# Mutating a nanobody against a phage DNMP kinase

The target is a DNMP kinase, or possibly one domain of it, from an unclassified Caudoviricetes phage. The site is mostly helical, with some strand and loop residues, and offers both acidic and hydrophobic side chains. All structures and binding effects here are computed, and none has been tested experimentally.

Target sequence: MIVGLIGYKNAGKTQITQAFRGLYPELPVRMIGFSNPLYKMLGVLGITEDEIQDKPNRNTPHPKLGGKSIQFALNSLGTDWGRKMIHENIWTDRAMDDAQSHLINFADNVRFPNEFDAVIDRDGLTVAIINPNVCDDGTAPEAHIADLQEQADYKLFNDPAKKSLNDCANELYQAIIQFRLNKCRTTKSFTLEV

Starting nanobody: EVQLVESGGGVVQPGGSLRLSCAASGFTYTTLISYWYRQAAGIERELIARITFSGSTRYVDSVKGRFTISRDNSENTMYLQMNSLRAEDTGLYYCAKRVKRGGILAITIWGQGTLVTVSS

In silico complex, binder last:
Amino acid sequence: MIVGLIGYKNAGKTQITQAFRGLYPELPVRMIGFSNPLYKMLGVLGITEDEIQDKPNRNTPHPKLGGKSIQFALNSLGTDWGRKMIHENIWTDRAMDDAQSHLINFADNVRFPNEFDAVIDRDGLTVAIINPNVCDDGTAPEAHIADLQEQADYKLFNDPAKKSLNDCANELYQAIIQFRLNKCRTTKSFTLEV
Amino acid sequence: EVQLVESGGGVVQPGGSLRLSCAASGFTYTTLISYWYRQAAGIERELIARITFSGSTRYVDSVKGRFTISRDNSENTMYLQMNSLRAEDTGLYYCAKRVKRGGILAITIWGQGTLVTVSS
Repeated sequence: MIVGLIGYKNAGKTQITQAFRGLYPELPVRMIGFSNPLYKMLGVLGITEDEIQDKPNRNTPHPKLGGKSIQFALNSLGTDWGRKMIHENIWTDRAMDDAQSHLINFADNVRFPNEFDAVIDRDGLTVAIINPNVCDDGTAPEAHIADLQEQADYKLFNDPAKKSLNDCANELYQAIIQFRLNKCRTTKSFTLEV
Repeated sequence: EVQLVESGGGVVQPGGSLRLSCAASGFTYTTLISYWYRQAAGIERELIARITFSGSTRYVDSVKGRFTISRDNSENTMYLQMNSLRAEDTGLYYCAKRVKRGGILAITIWGQGTLVTVSS
């Protein structure tokens, strides 16, 4: 099962998924990163995940890239080649192919319409993570968040003044269970009426 | 309560066309996604087309270029235009909607189905 989380930076998407894994350690969970396939391709060149995640140094010259930066490599490989020359969904489709049906697969950073569509096209659950103390940072990656949150299957309000992270994680678990039950019940009822 | 009713099914020769309609009635709900499914005899129901709230469309490869999903501006009626019909398009066609009311988790609602028969 795929669960896509839609929320602004610092809305608590990662914190809620970590709390979920702590509350339900018996549930098999996988994290899906939409950029993971791109990071793995840089890994073939010996660029480590730690170097990729070191955001302050992404723009500095890199010896394994002939003096180009990691950020230059990510933009040219990811956008110029991947999305523009090959297919606009090449990275999202490849990331979603790593999902396993017997796991709970969290896509914890859904920001774009094509990422949202990748979740729903795989019969996944979309959850808006809404923190009333967090707003749009005005960046291009966050331009779609409000519209995608309105389209989400469930709205989860992460107000730290009213709920703990564990309360949010339990609410997320209940939404997952109810979503699975609704799918099963709807399929059975419809088959019997035909 | 939202009810979905399909219409426009019938018998048509290969290469022919049909337009299916899906009328929604009941209380005002937020429609998140609208779907067309089909079920051939002895086969599980398959998703063939969907349209999102923003109007983004997708099709299964077997119907691309032949079928078009659309809706009216009121969101009350959804359509499936089926062109260049083939014998393998024969089946029961269902509309479905993923809908939300208030803060309640979205659910999928189904129509009863309309029969399409493509035969010479």

At the start, the binder's CDR2 loop forms salt bridges with target D117 and D121 through R50 and R58. CDR1 rests against target I120 and Q151, CDR3 lies across target D153, Y154, Q178 and F179, and the framework covers target F190. Each design is built on the current lead, initially this nanobody, and compared with it. Mutations always refer to the binder.

## Design 1: T52R+L105V

Here T52R+L105V raises predicted binding. In CDR2, T52 only grazes target D117 and I120, whereas the longer, positive R52 forms a salt bridge with D117 and packs against target F116 and I120. In CDR3, V105 keeps leucine's contacts with target Y154, Q178 and F179 and trades D153 for A175. Charge pairing, a better hydrophobic fit or both may be responsible. This design becomes the current lead.

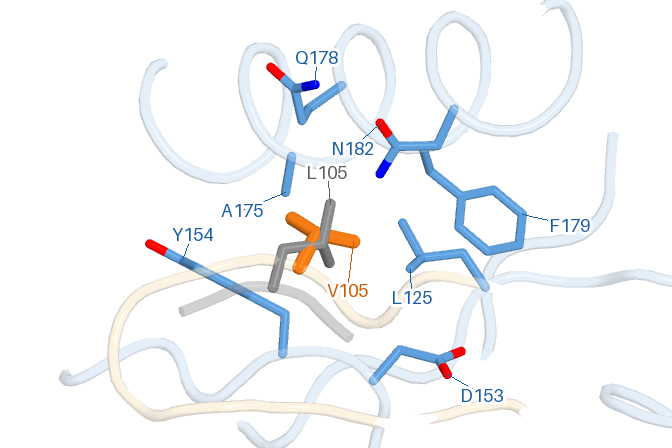
L105V near target Y154, A175, Q178 and F179, with the old side chain gray, the new one orange and target residues blue. Dashes in these pictures mark polar contacts in a single prediction; the text goes by what most predictions agree on, which may be fewer bonds.

## Design 2: R58F+K100N

Introduced into this binder, R58F+K100N is a predicted setback for binding. Uncharged F58 loses arginine's salt bridge and packing with target D121. The shorter N100 still hydrogen-bonds to the backbone of target A152, but no longer to E150. The binder shifts, and although R52 gains a bridge to target D121, it loses its packing and R50 parts from target D117. The pair is dropped.

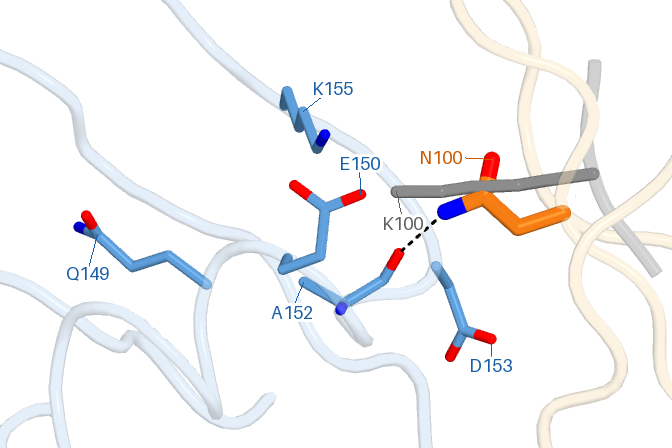
K100N beside target E150, A152 and K155.

## Design 3: R101L+V105L

Logged R101L+V105L. Predicted affinity for the target: much worse. Position 101 has no lasting target contact with either side chain. Restoring L105 regains target D153 but gives up A175 and F179. Leucine may fit this patch less well than valine, though losing the charge at 101 could also matter. The current lead stands.

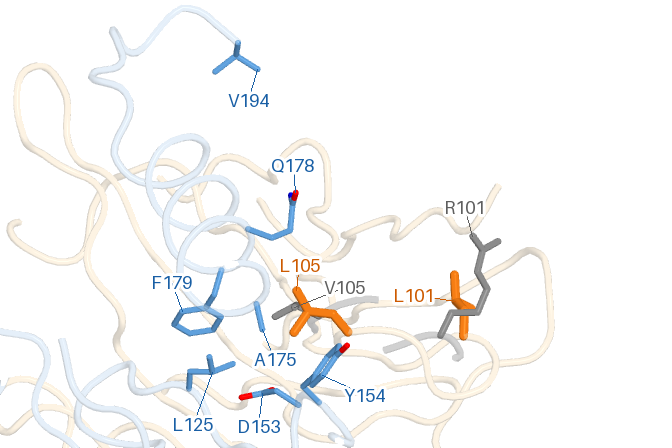
V105L and R101L with target D153, Y154, A175 and F179.

## Design 4: Y29R+R98K

Here Y29R+R98K sharply lowers predicted binding. In the current lead, Y29 makes no consistent contact, while R98 bridges to target D153, hydrogen-bonds to the G124 backbone and lies against F179. Lysine keeps the charge but lacks the flat guanidinium group that may serve these partners together. The variant cannot be placed reliably, so this remains an inference. Neither mutation is kept.

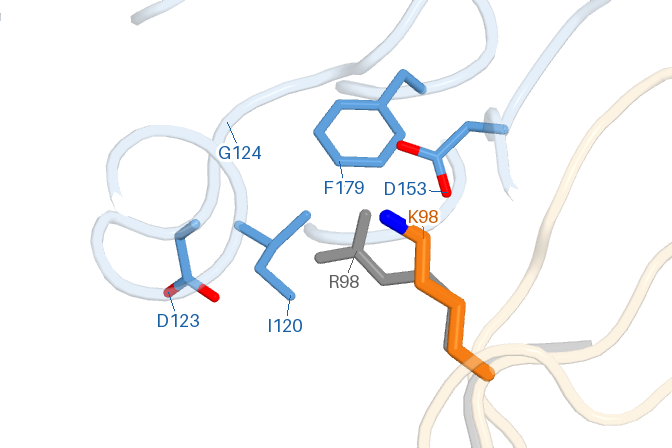
R98K laid onto the earlier design's pose, near target G124, D153 and F179.

## Design 5: L32Y+V99L

L32Y+V99L is a large setback for modeled binding. Beforehand, L32 rests on target Q151 and V99 has no stable partner. Both replacements are bigger and might crowd the interface or reshape the loops, but the resulting pose is too uncertain to show new contacts. Both are discarded.

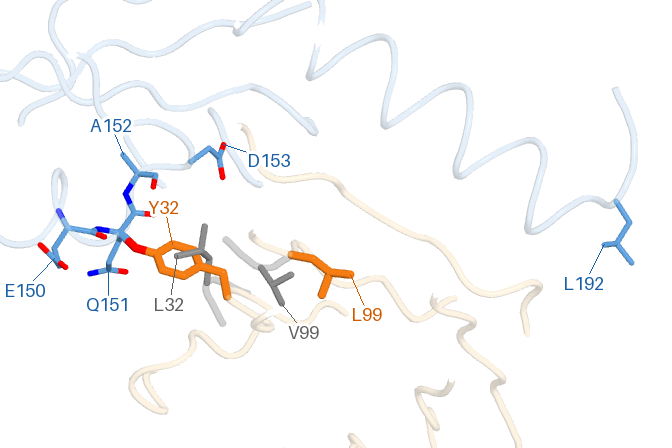
L32Y and V99L with target E150, Q151, A152 and D153.

## Design 6: T31V+R52T

Logged T31V+R52T. Computed affinity: roughly maintained. T52 gives up the salt bridge to target D117 and the packing against F116 and I120, while V31 picks up a glancing contact with target Q151. Either valine compensates or R52 contributes less here than its contacts suggest. The current lead retains T31 and R52.

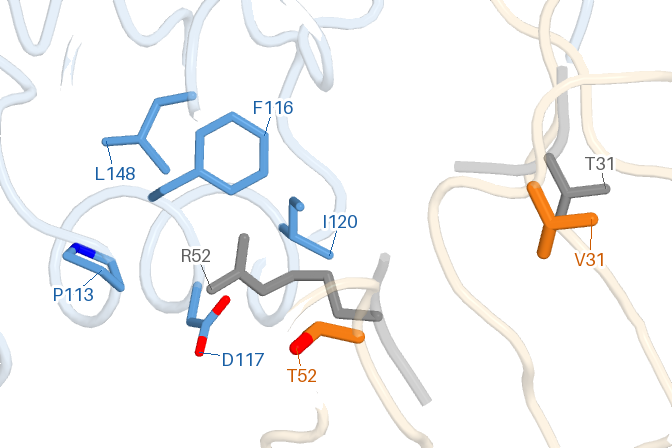
R52T and T31V with target F116, D117 and I120.

## Design 7: F53T+V105H

Here F53T+V105H greatly lowers expected binding. T53 loses the ring that lay against target Q151. The more polar H105 holds on to target Y154 but leaves A175, Q178 and F179, and the binder moves. Lost nonpolar packing in either loop is a plausible cause. The pair is set aside.

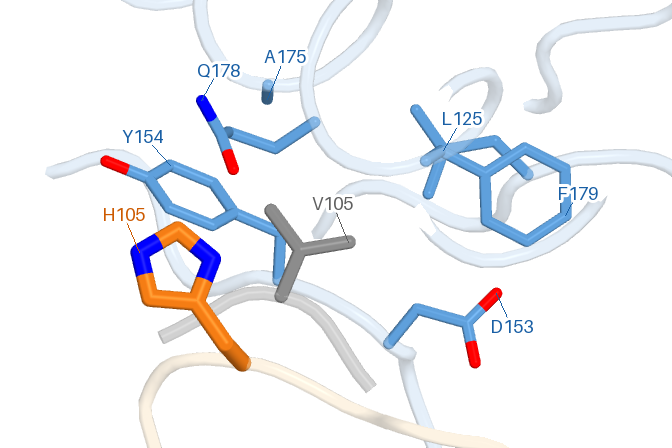
V105H near target Y154, A175, Q178 and F179.

## Design 8: V105I+A106T

Introduced into the current lead, V105I+A106T is a major predicted setback. I105 keeps valine's partners and adds target L125. T106 hydrogen-bonds to target D153 and N182, but alanine's backbone-to-backbone bond with D153 is gone. K100 also loses its bond to the target E150 backbone, while R58 gains a bridge to target D117. The added bulk may disturb how CDR3 lines up with the target backbone. Neither mutation is carried forward.

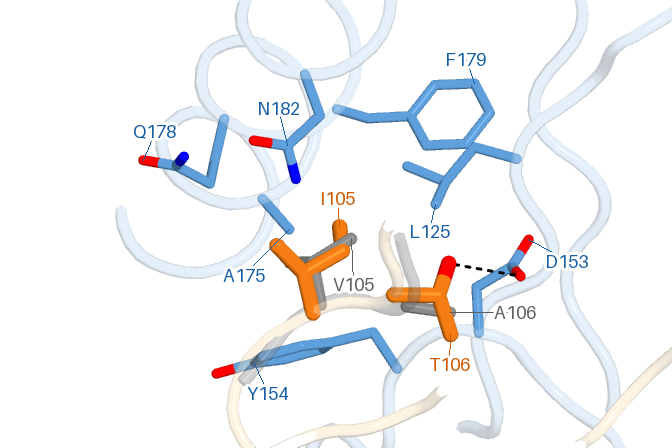
V105I and A106T among target L125, D153, F179 and N182.

## Design 9: T57I+I107W

Logged T57I+I107W. Predicted affinity: improved. Position 57 has no steady partner before or after, and W107 lies against target N182 just as I107 does. Tryptophan offers a broader surface, but the contacts alone do not explain the gain. Both mutations enter the current lead.

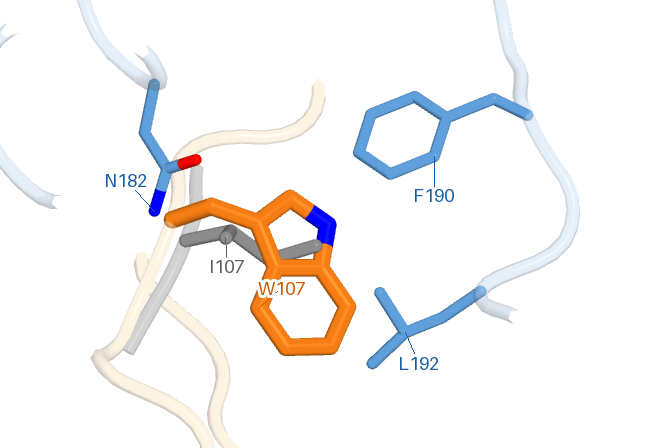
I107W near target N182, F190 and L192.

## Design 10: S56G+V105T

Here S56G+V105T lowers modeled binding. G56 loses serine's faint contact with target D117. Threonine is shaped like valine but swaps a methyl for a hydroxyl, and T105 keeps target Q178 and F179 while losing Y154 and A175. This suggests a preference for nonpolar surface, though glycine may also loosen CDR2. A new hydrogen bond from S54 to target Q151 does not rescue the design, which is dropped.

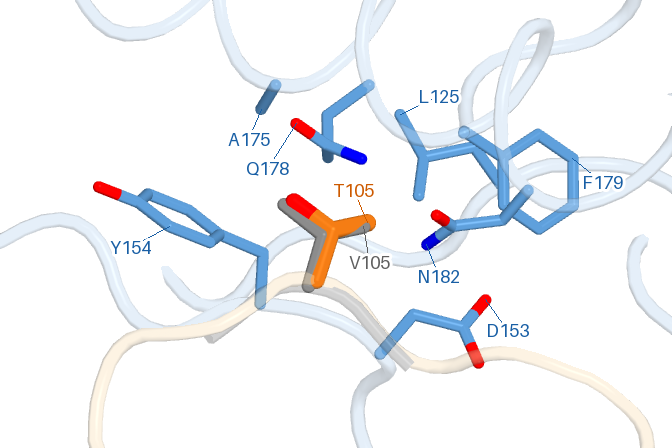
V105T beside target Y154, A175, Q178 and F179.

## Design 11: Y29P+R52K

In this binder, Y29P+R52K is a setback for predicted binding. K52 preserves the salt bridge to target D117, the packing on I120 and a hydrogen bond to Q151 that R52 makes in the current lead. It loses target F116, while R58 gains a bridge to D117. Position 29 still has no firm contact, but proline could constrain CDR1, so lysine cannot take the blame alone. The current lead is unchanged.

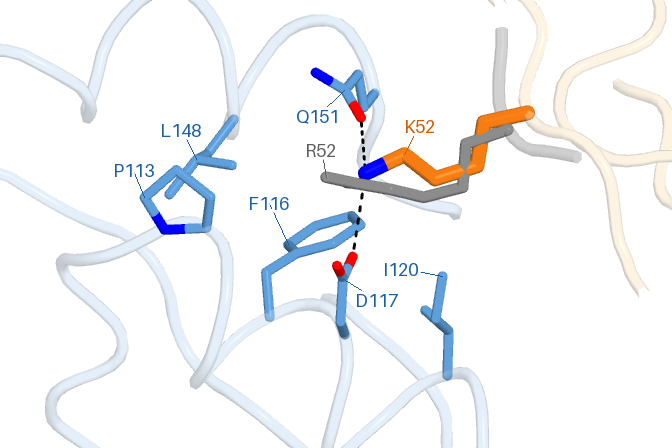
R52K with target F116, D117, I120 and Q151.

## Design 12: S56Y+R101L

Logged S56Y+R101L. Expected affinity: worsened. Y56 merely exchanges a light touch on target D117 for one on D121, and position 101 again lacks a steady partner. The pose changes and R52 loses its hydrogen bond to target Q151. Both designs with R101L fare badly, so an indirect role for that arginine is possible. The pair is not kept.

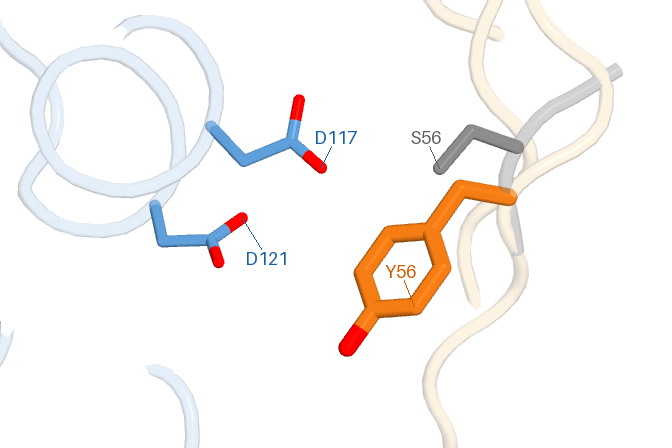
S56Y beside target D117 and D121.

## Design 13: R52T+W107G

Here R52T+W107G lowers computed binding. T52 only skims target D117 and I120, losing the salt bridge, the F116 packing and the Q151 hydrogen bond. G107, with no side chain, hardly reaches target N182, and the binder shifts. Since R52T was tolerated alongside T31V, the missing tryptophan may matter, although the backgrounds differ. R52 and W107 stay.

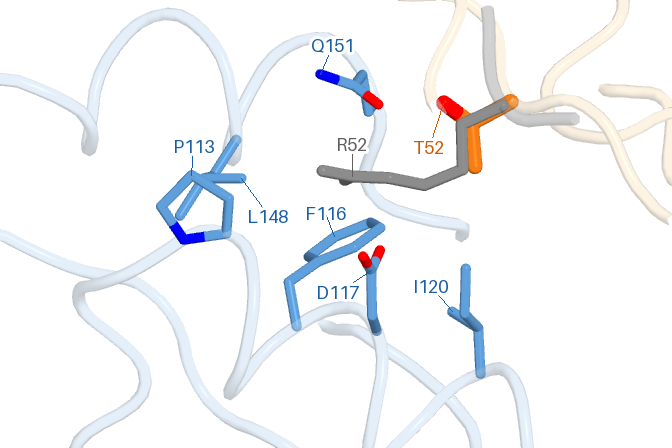
R52T near target F116, D117, I120 and Q151.

## Design 14: S54L+S56R

Introduced into this binder, S54L+S56R is a predicted improvement. Where S56 only brushes target D117, R56 forms a salt bridge with it and packs against P113. R52 gains a hydrogen bond to the target P113 backbone and leaves I120. L54 makes no lasting contact, losing serine's slight touch on target Q151. The contacts point to the added charge beside the acidic helix, though R56 is not tested alone. This becomes the current lead.

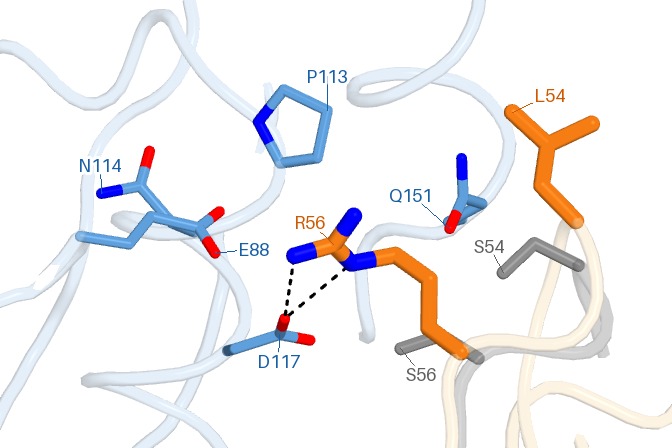
S56R and S54L with target P113, D117 and Q151.

## Design 15: R52S+V105L

Logged R52S+V105L. Modeled affinity: far worse. The short S52 loses arginine's interactions with target P113, F116 and D117 and scarcely meets Q151. L105 again contacts target D153 in place of A175, and the A106 backbone loses a hydrogen bond to target N182. New packing by R50 on target D117 and L54 on target Q151 does not compensate. Both mutations are discarded.

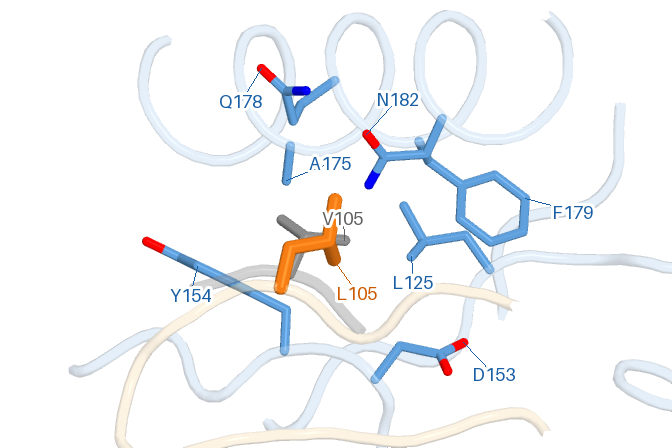
V105L among target D153, Y154, A175 and N182.

## Design 16: R52F+G103F

Here R52F+G103F lowers predicted binding. F52 packs against target F116, D117 and I120 but cannot supply the salt bridge or the hydrogen bonds to P113 and Q151. F103 only grazes target Y154, as glycine does. L54 gains contact with target D147 and Q151, while W110 loses target T186. Packing at 52 seems an incomplete substitute for polar bonds, though replacing glycine could also strain CDR3. The current lead stands.

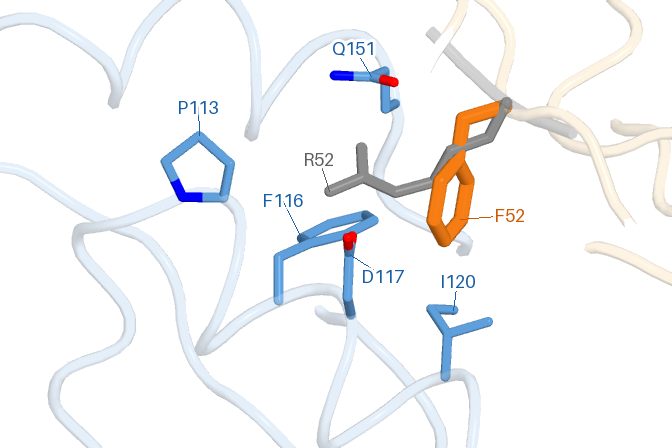
R52F with target P113, F116, D117 and I120.

## Design 17: R52S+I104V

R52S+I104V is a setback for expected binding. S52 reduces arginine's network to a faint contact with target D117, while V104, like isoleucine, only skims target D153 and Y154. R56 gains a salt bridge with target E88. The losses at 52 are the likelier cause, and the pair is dropped.

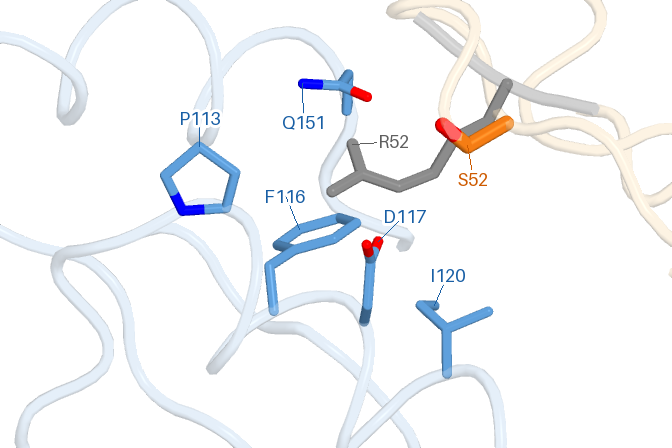
R52S near target P113, F116, D117 and Q151.

## The final design

The best overall is design 14, which carries T52R+S54L+S56R+T57I+L105V+I107W. It is predicted to bind far better than the starting nanobody, and its interface is modeled with confidence.

Final sequence: EVQLVESGGGVVQPGGSLRLSCAASGFTYTTLISYWYRQAAGIERELIARIRFLGRIRYVDSVKGRFTISRDNSENTMYLQMNSLRAEDTGLYYCAKRVKRGGIVAWTIWGQGTLVTVSS

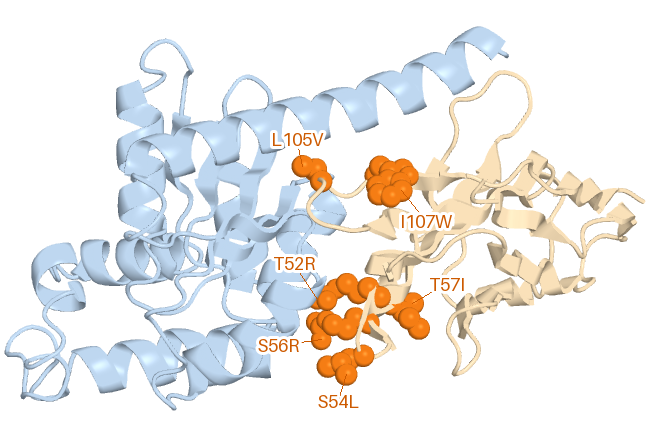
The final complex, with the target pale blue, the binder pale orange and side chains that differ from the start as orange spheres.

## What this target wants from a binder

Because the mutations come in pairs, preferences at single positions are inferences. In CDR2, the predictions favor long, positive side chains: R50, R52, R56 and R58 all bridge to target D117, and R50 and R58 also reach D121. R52 adds packing and hydrogen bonds, although one design loses it without a clear cost.

In CDR3, they favor compact, nonpolar valine at 105 against target Y154, A175, Q178 and F179, alanine at 106 pairing with the target D153 backbone, and tryptophan at 107 on target N182, retained together with I57. R98 and K100 supply hydrogen bonds to the target backbone. Around these, L32 and F53 cover target Q151, I33 meets target I120, and framework R45 and W110 rest on target F190.

The predictions argue against larger or more polar residues at 105, extra bulk at 106, stripping positive charge from CDR2 and assuming that lysine can replace arginine. Added contacts alone are a poor guide, since several designs gain some and still fall in predicted binding.